A minibinder for a DUF6176 family protein from Halorubellus

The surface our binder covers combines greasy and aromatic side chains on the target's strands, a neighboring helical face, and loops rich in acidic residues. The target is a DUF6176 family protein from Halorubellus, possibly a single domain of it, and the binder is a mostly helical chain of 68 residues. Every structure here is modeled, so take each effect on binding as a prediction rather than a measurement.

Here is the target: MTEVQLARCEVRSGKEDRIRDWYETLANDRFSETAASLVSEGTLTESAFLQQNEGGASYLYVLMEWTDSDDAPPSADETLAIVEEHHDVLAETLVGEDWEELEPLGHMVNPER

And here is the starting design: RERRNFAKFMRYYTIVSEAAERLAAEKGGRVSLGELLELFAEIEREYGPDPMLDRAIAAIYAKYARMQ

Co-folded model of the target and the binder:
């Protein structure tokens, strides 16, 4: 049993490469810290997508998939450190806190995964 | 049980973080955990109850606890 959410936020002009570099860091060089935070939070997947438009605003899309769990919030100091850094990068690169939630239409999960 | 909501969490995180920073500035750059708990109680009265607010408060509390 899983839940999903897709949301997007406008990226500040000129910050697109900063976001690219940060997510590459999360997914590669610092993946051990990233993975620890996902386990601690009960997050199955976090996927990020950048839409860079010619002559228009860029958007960061984040797709979250969670287990259906009552687990407590993350408490590990090391995972919180990378979470704090992540929030700092997002504050630097995104326009405000105007995350737009998209309407979920369906979540079809292969029962054998 | 109320669904998790990334967008609400992020919005609450910013609200709580900015409130804590304003309180710290008012107190000369330092804030005790007791003062934070009083601030969180005010925020809960204004915005709560909401599990995403609770998660944001817990994250900010943990941040300041490490600074003690």
């Amino acid at each position: 049993m899983t839940e999903v959410q897709l949301a997007r936020c406008e990226v500040r002009s000129g910050k697109e490469d900063r976001i690219r570099d940060w997510y590459e860091t999360l997914a590669n060089d610092r993946f051990s810290e990233t993975a620890a935070s996902l386990v601690s939070e009960g997050t199955l997947t976090e996927s990020a997508f950048l839409q860079q438009n010619e002559g228009g605003a860029s958007y960061l899309y984040v797709l979250m998939e969670w287990t259906d769990s009552d687990d407590a919030p993350p408490s590990a100091d090391e995972t919180l450190a990378i979470v704090e850094e992540h929030h700092d990068v997002l504050a630097e690169t995104l326009v405000g806190e105007d995350w737009e939630e998209l309407e979920p239409l369906g979540h079809m999960v292969n029962p054998e995964r | 049980r109320e669904r998790r909501n990334f967008a609400k969490f992020m919005r609450y995180y910013t609200i709580v973080s900015e409130a804590a920073e304003r309180l710290a500035a008012e107190k000369g750059g330092r804030v005790s955990l007791g003062e934070l708990l009083e601030l969180f109680a005010e925020i809960e009265r204004e915005y709560g109850p909401d599990p995403m607010l609770d998660r944001a408060i817990a994250a900010i509390y943990a941040k300041y606890a490490r600074m003690q």

Each candidate makes replacements in the best binder so far, the template, and is compared with it.

We begin with tryptophan in place of Arg4, leucine in place of Met10 and asparagine in place of Arg55. This candidate is less likely to bind, by the model, and has no reliable pose. In the template, Arg4 sits in the loop before the first helix, hydrogen bonding to the backbone of target Glu41 and resting on target Trp66. Met10 lies against target His87 and Trp99, while Arg55 only grazes the target. Any of these replacements could be responsible.

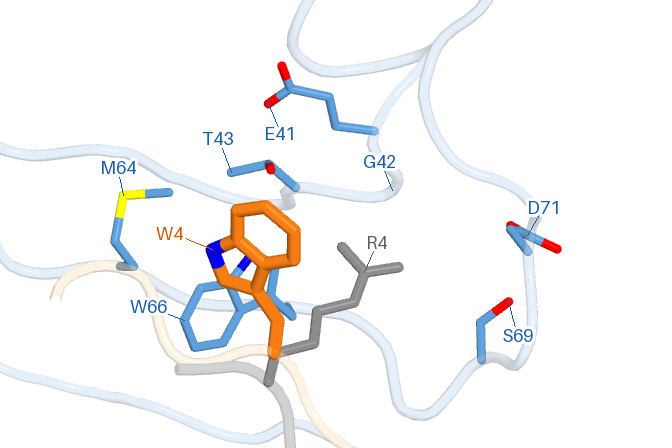
Tryptophan in place of Arg4, laid onto the earlier pose near target Glu41 and Trp66, with the old side chain gray, the new orange and target residues blue. The close-ups each come from a single predicted structure, whose polar contacts are dashed; the text counts only contacts that most of the models share.

With alanine in place of both Arg4 and Ile15, predicted binding is less likely, and the placement is uncertain. Ile15, on the first helix, hardly reaches the target, so suspicion falls on Arg4, whose side-chain hydrogen bond alanine cannot supply.

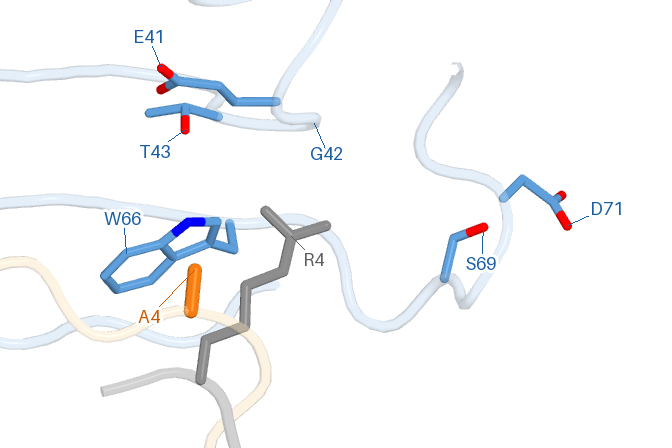
Alanine in place of Arg4, near target Glu41 and Trp66.

Next come glutamate in place of Arg4 and proline in place of Ala7. The model finds binding less likely and settles on no pose. Glutamate brings negative charge to an acidic neighborhood. Proline lacks the backbone hydrogen with which the binder's Ala7, early in the first helix, can bond to target Gln5.

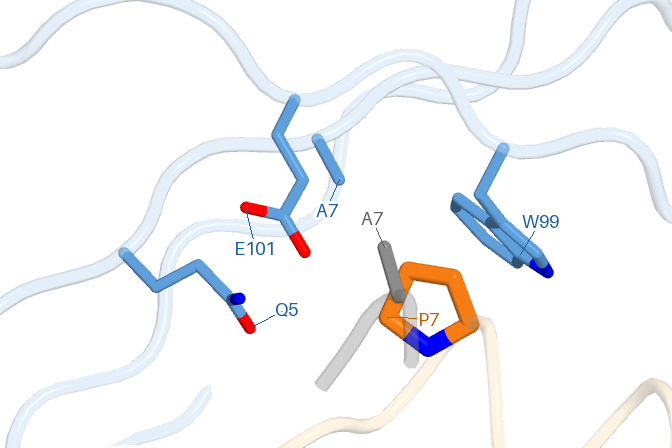
Proline in place of Ala7, near target Gln5, Trp99 and Glu101.

Glutamine in place of Asn5, with alanine in place of Phe6, lowers the modeled likelihood of binding. No dependable pose emerges. The template's loop residue Asn5 hydrogen bonds to target Gln5 and Glu101, and Phe6 covers target Val62, Met64, Trp66 and Trp99. Alanine would leave much of that hydrophobic patch bare.

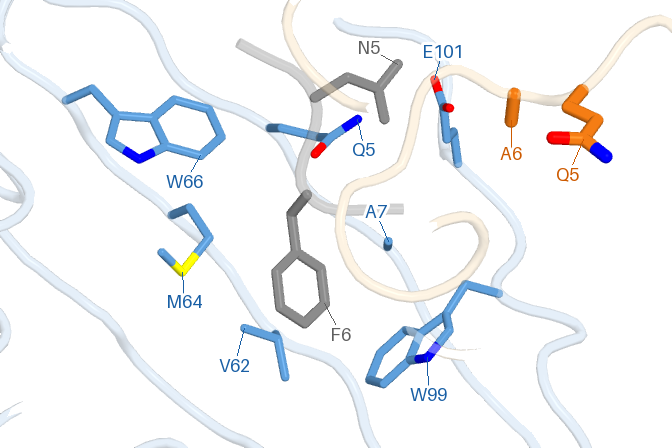
Alanine in place of Phe6 and glutamine in place of Asn5, laid onto the earlier pose near target Gln5, Met64 and Trp99.

Now take lysine in place of Arg11 and tryptophan in place of Ala59. This candidate is more likely to bind, by the model, and becomes the template. Ala59, on the third helix, has no lasting contact, whereas tryptophan reaches target Glu41, Pro74, Leu80 and Val83. Lysine gives up arginine's contacts with target Glu97 and Trp99. The newly covered, largely hydrophobic surface plausibly explains the gain, though the replacements are not tested separately.

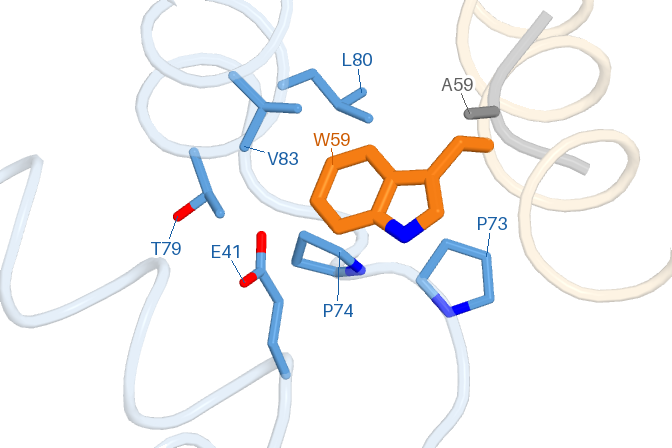
Tryptophan in place of Ala59, near target Pro74, Leu80 and Val83.

Valine in place of Asn5, lysine in place of Tyr13 and leucine in place of Arg66 make predicted binding far less likely. The pose is unresolved. Valine cannot offer asparagine's hydrogen bonds, lysine removes a ring from target His87, and leucine cannot keep Arg66's salt bridge to target Asp77.

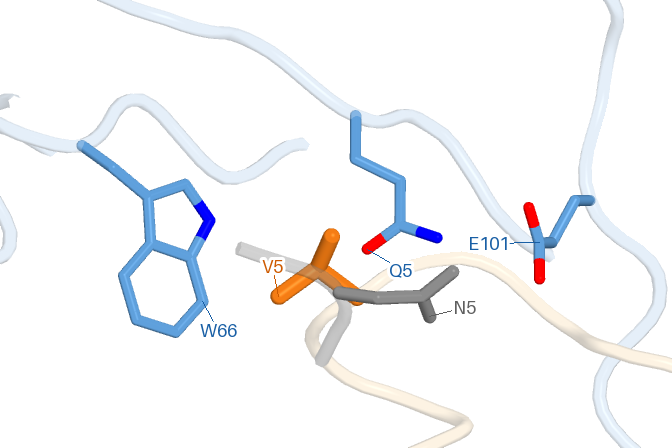
Valine in place of Asn5, laid onto the earlier pose near target Gln5 and Glu101.

For threonine in place of Phe6 and isoleucine in place of Trp59, the modeled chance of binding falls sharply, without a credible pose. Both swap large rings for smaller branched side chains, probably weakening the hold on strands and helix at once.

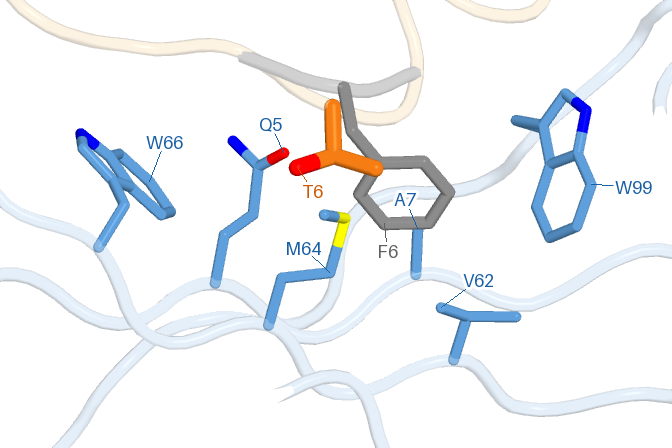
Threonine in place of Phe6, near target Val62, Met64 and Trp66.

Consider phenylalanine in place of Glu2, glutamate in place of Arg4 and glycine in place of Ala58. Binding is much less likely in the model, which cannot place the binder reliably. Glu2 has no stable contact to lose, but Arg4 in this template pairs with target Asp71, which glutamate should repel. Glycine removes a contact with target Pro73 and may loosen the third helix.

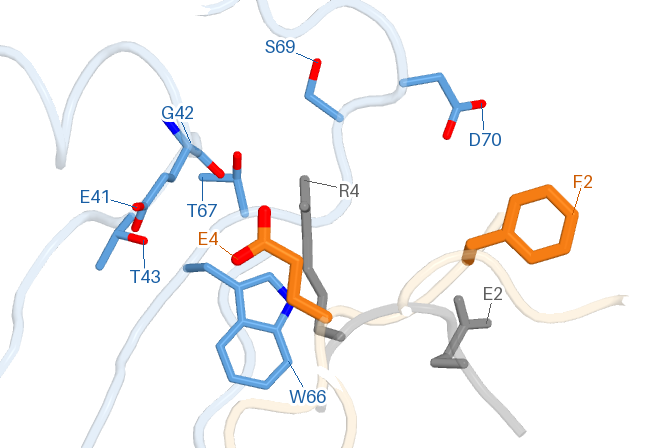
Glutamate in place of Arg4 and phenylalanine in place of Glu2, near target Glu41, Trp66 and Asp70.

Glutamate in place of Phe6, alongside phenylalanine in place of Tyr13, is less likely to bind, by the model. Its pose is doubtful. Position 13 keeps its ring, so the likelier problem is a charge on the hydrophobic patch beneath position 6.

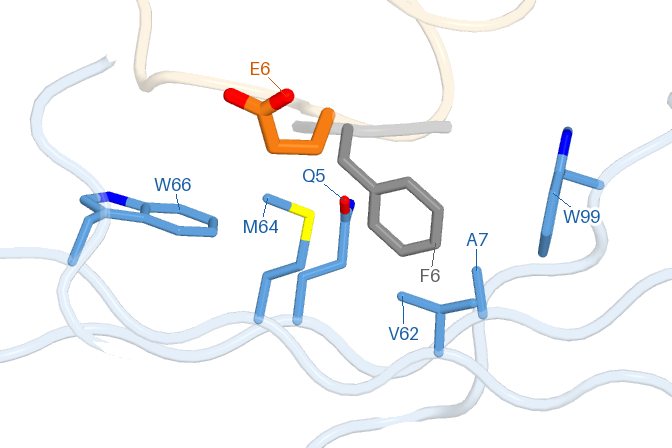
Glutamate in place of Phe6, near target Val62, Met64 and Trp99.

Then we have methionine in place of Phe6, glutamine in place of Ala62 and isoleucine in place of Arg66. The prediction is that binding becomes less likely, though a pose survives. Methionine, also hydrophobic, keeps most of phenylalanine's contacts but misses target Trp66. Glutamine touches target Leu80 as alanine does, and isoleucine forfeits the salt bridge to target Asp77.

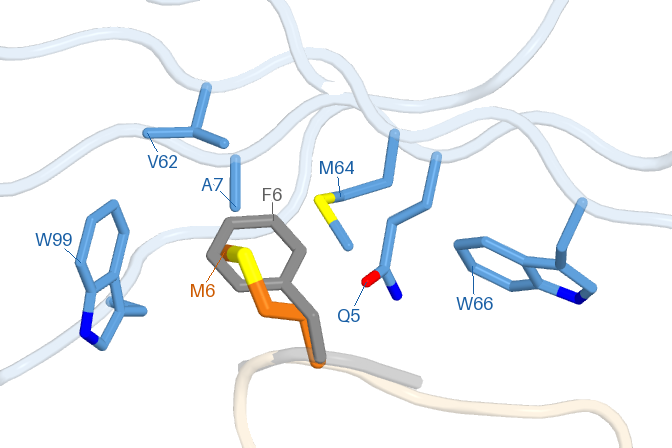
Methionine in place of Phe6, near target Val62, Met64, Trp66 and Trp99.

Asparagine in place of Arg3 and methionine in place of Trp59 leave the predicted likelihood of binding about unchanged, so the template stays. Neither residue at position 3 holds the target steadily. Methionine releases target Glu41 and Pro74 but still covers Leu80 and Val83, suggesting that this greasy pair is what matters.

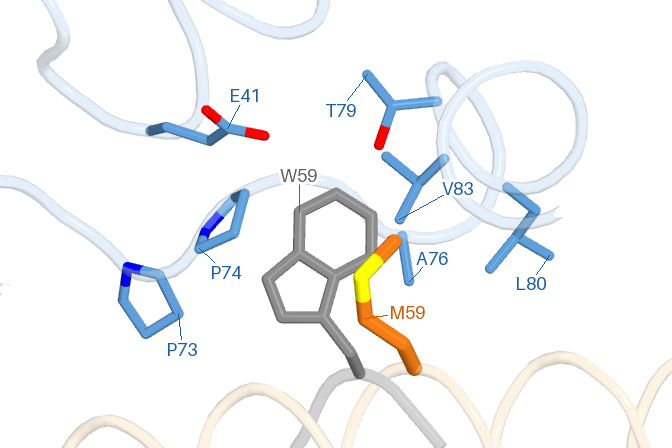
Methionine in place of Trp59, near target Pro74, Leu80 and Val83.

With glycine in place of Arg3 and methionine in place of Ala7, the model rates binding less likely and yields no trustworthy pose. Glycine may make the short opening strand floppy, or methionine may fit poorly where alanine meets target Trp99 and Glu101. The contacts cannot decide.

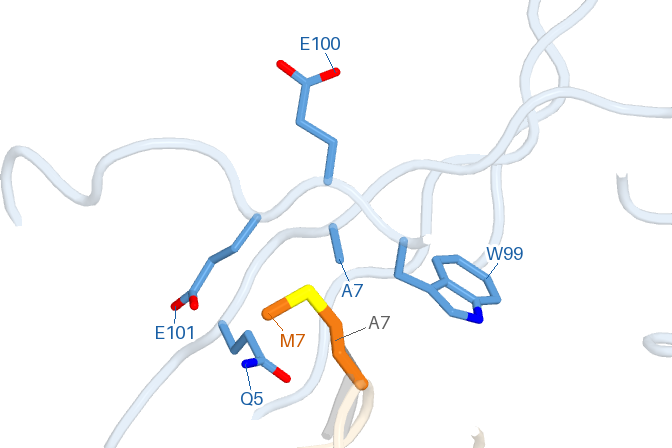
Methionine in place of Ala7, near target Trp99 and Glu101.

Another candidate has phenylalanine in place of Ala7 and arginine in place of Ala62. It is far more likely to bind, by the model, and takes over as template. The new ring retains target Trp99 and Glu101 and adds the target's Gln5, Leu6, Ala7, Val62 and Met64. The pose shifts: the binder's Phe6 leaves target Val62 and Trp66 and, with Met10, reaches target Leu90. Arg62 loses alanine's contact with target Leu80, so the ring's broad coverage seems the likelier cause, though it is not isolated.

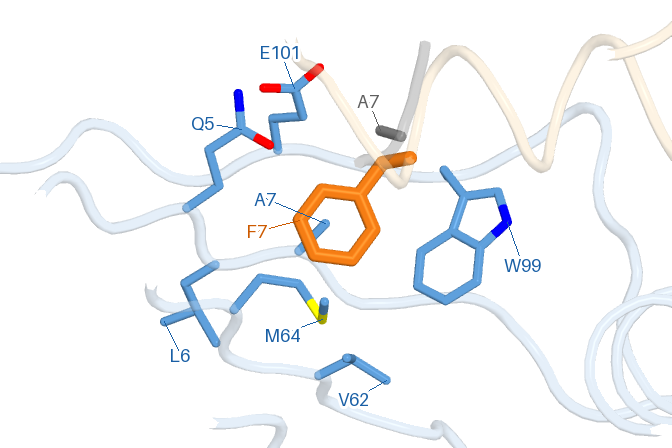
Phenylalanine in place of Ala7, near the target's Gln5, Ala7, Val62, Met64 and Trp99.

Try leucine in place of Phe7 and methionine in place of Lys63, and modeled binding becomes far less likely. No convincing pose remains. Leucine lacks the ring's flat face, while methionine cannot form the salt bridge from Lys63, on the third helix, to target Asp88.

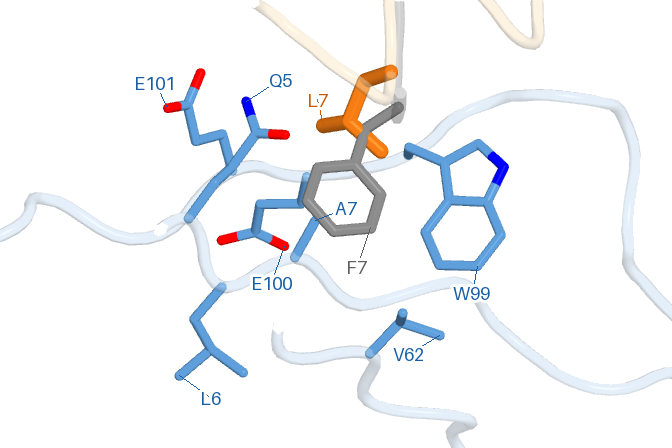
Leucine in place of Phe7, near target Gln5, Val62 and Trp99.

Tryptophan in place of Phe7, paired with alanine in place of Met10, is much less likely to bind, by the model. Tryptophan keeps most of phenylalanine's contacts and hydrogen bonds to target Gln5. Alanine, however, loses target Leu90 and only brushes His87 and Trp99, while the binder's Phe6 and Tyr13 also shed contacts. Lost bulk at position 10 may be the cost, but the larger ring could contribute.

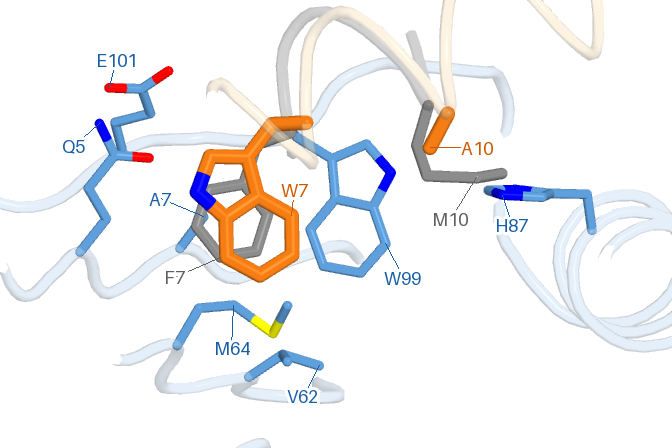
Tryptophan in place of Phe7 and alanine in place of Met10, near target Met64, His87 and Trp99.

Now put aspartate in place of Asn5 and arginine in place of both Lys8 and Lys27. The model judges binding more likely, and all three carry forward into the template. Aspartate trades a hydrogen bond to target Glu101 for a nearby like charge, and positions 8 and 27, on the first helix, have no persistent contact before or after. The contacts do not explain this gain.

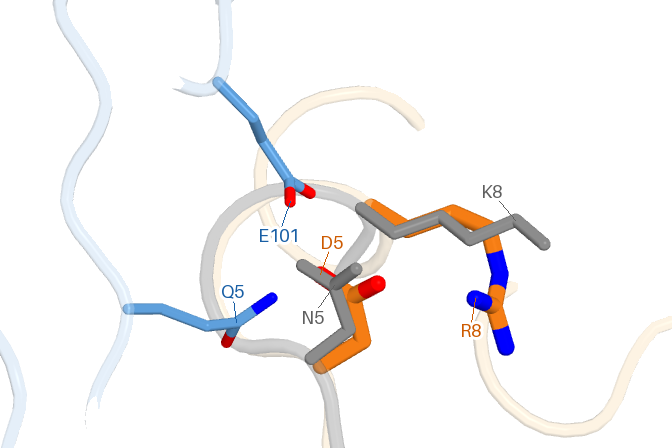
Aspartate in place of Asn5 and arginine in place of Lys8, near target Gln5 and Glu101.

Glutamate in place of Met52, phenylalanine in place of Ile57 and serine in place of Ala58 greatly reduce the predicted chance of binding. These third-helix positions have no steady target contact in either design, yet the pose moves, and the binder's Phe6 and Met10 leave target Leu90. Altered packing within the binder is one possible cause.

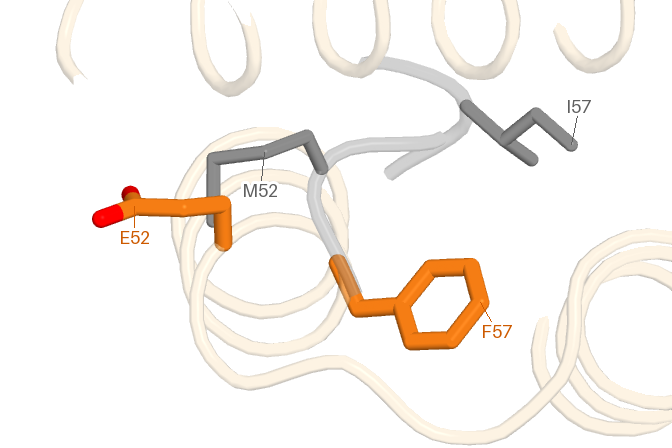
Glutamate in place of Met52 and phenylalanine in place of Ile57, with no target residue close enough to draw.

With isoleucine in place of Leu36 and glutamate in place of Pro49, the candidate is about as likely to bind, by the model, and the template stands. These positions, in the second helix and a loop, stay clear of the target.

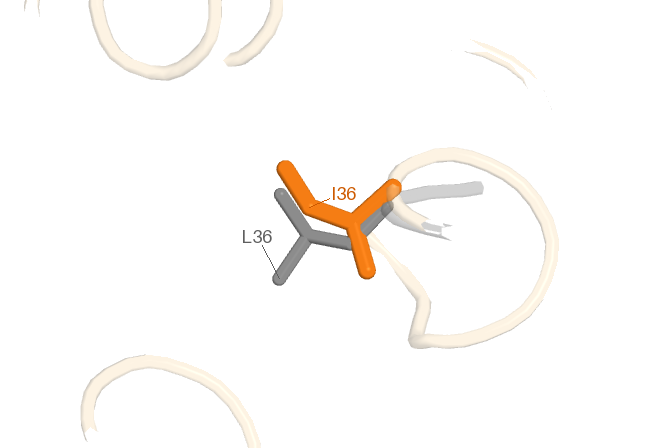
Isoleucine in place of Leu36, with no target residue close enough to draw.

The best design overall therefore carries Asp5, Phe7, Arg8, Lys11, Arg27, Trp59 and Arg62. It has a confidently modeled interface and is predicted to be far more likely to bind than the start.

Its sequence is: RERRDFFRFMKYYTIVSEAAERLAAERGGRVSLGELLELFAEIEREYGPDPMLDRAIAWIYRKYARMQ

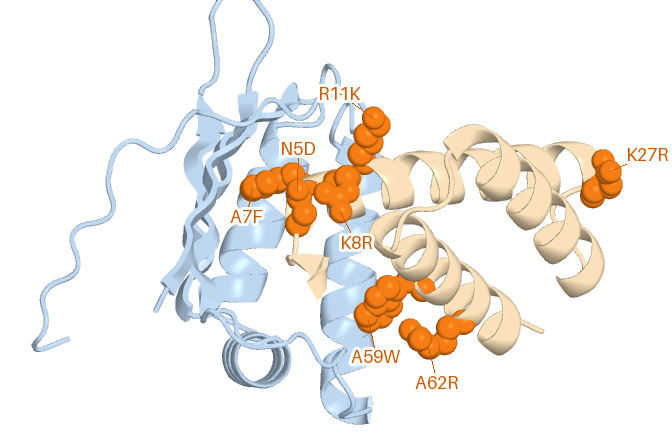
The final complex, with the target pale blue, the binder pale orange and side chains that differ from the start as orange spheres.

So what does this target want? The predictions favor a hydrophobic center on the binder's first helix: phenylalanine at 7 over target Val62, Met64 and Trp99, phenylalanine at 6 against target Met64 and Leu90, and methionine at 10 and tyrosine at 13 around target His87. On the third helix, they favor tryptophan at 59, or apparently methionine, covering target Leu80 and Val83. Around these, they favor positive charge for an acidic target, with Arg4 near target Glu41, and Lys63 and Arg66 pairing with target Asp88 and Glu84.

Remembering that replacements always come in groups, the predictions argue against small or charged residues at 6, proline or leucine at 7, alanine at 10, and losing the arginine at 4. They also counsel care with third-helix positions that never touch the target, since changes there can shift the whole pose.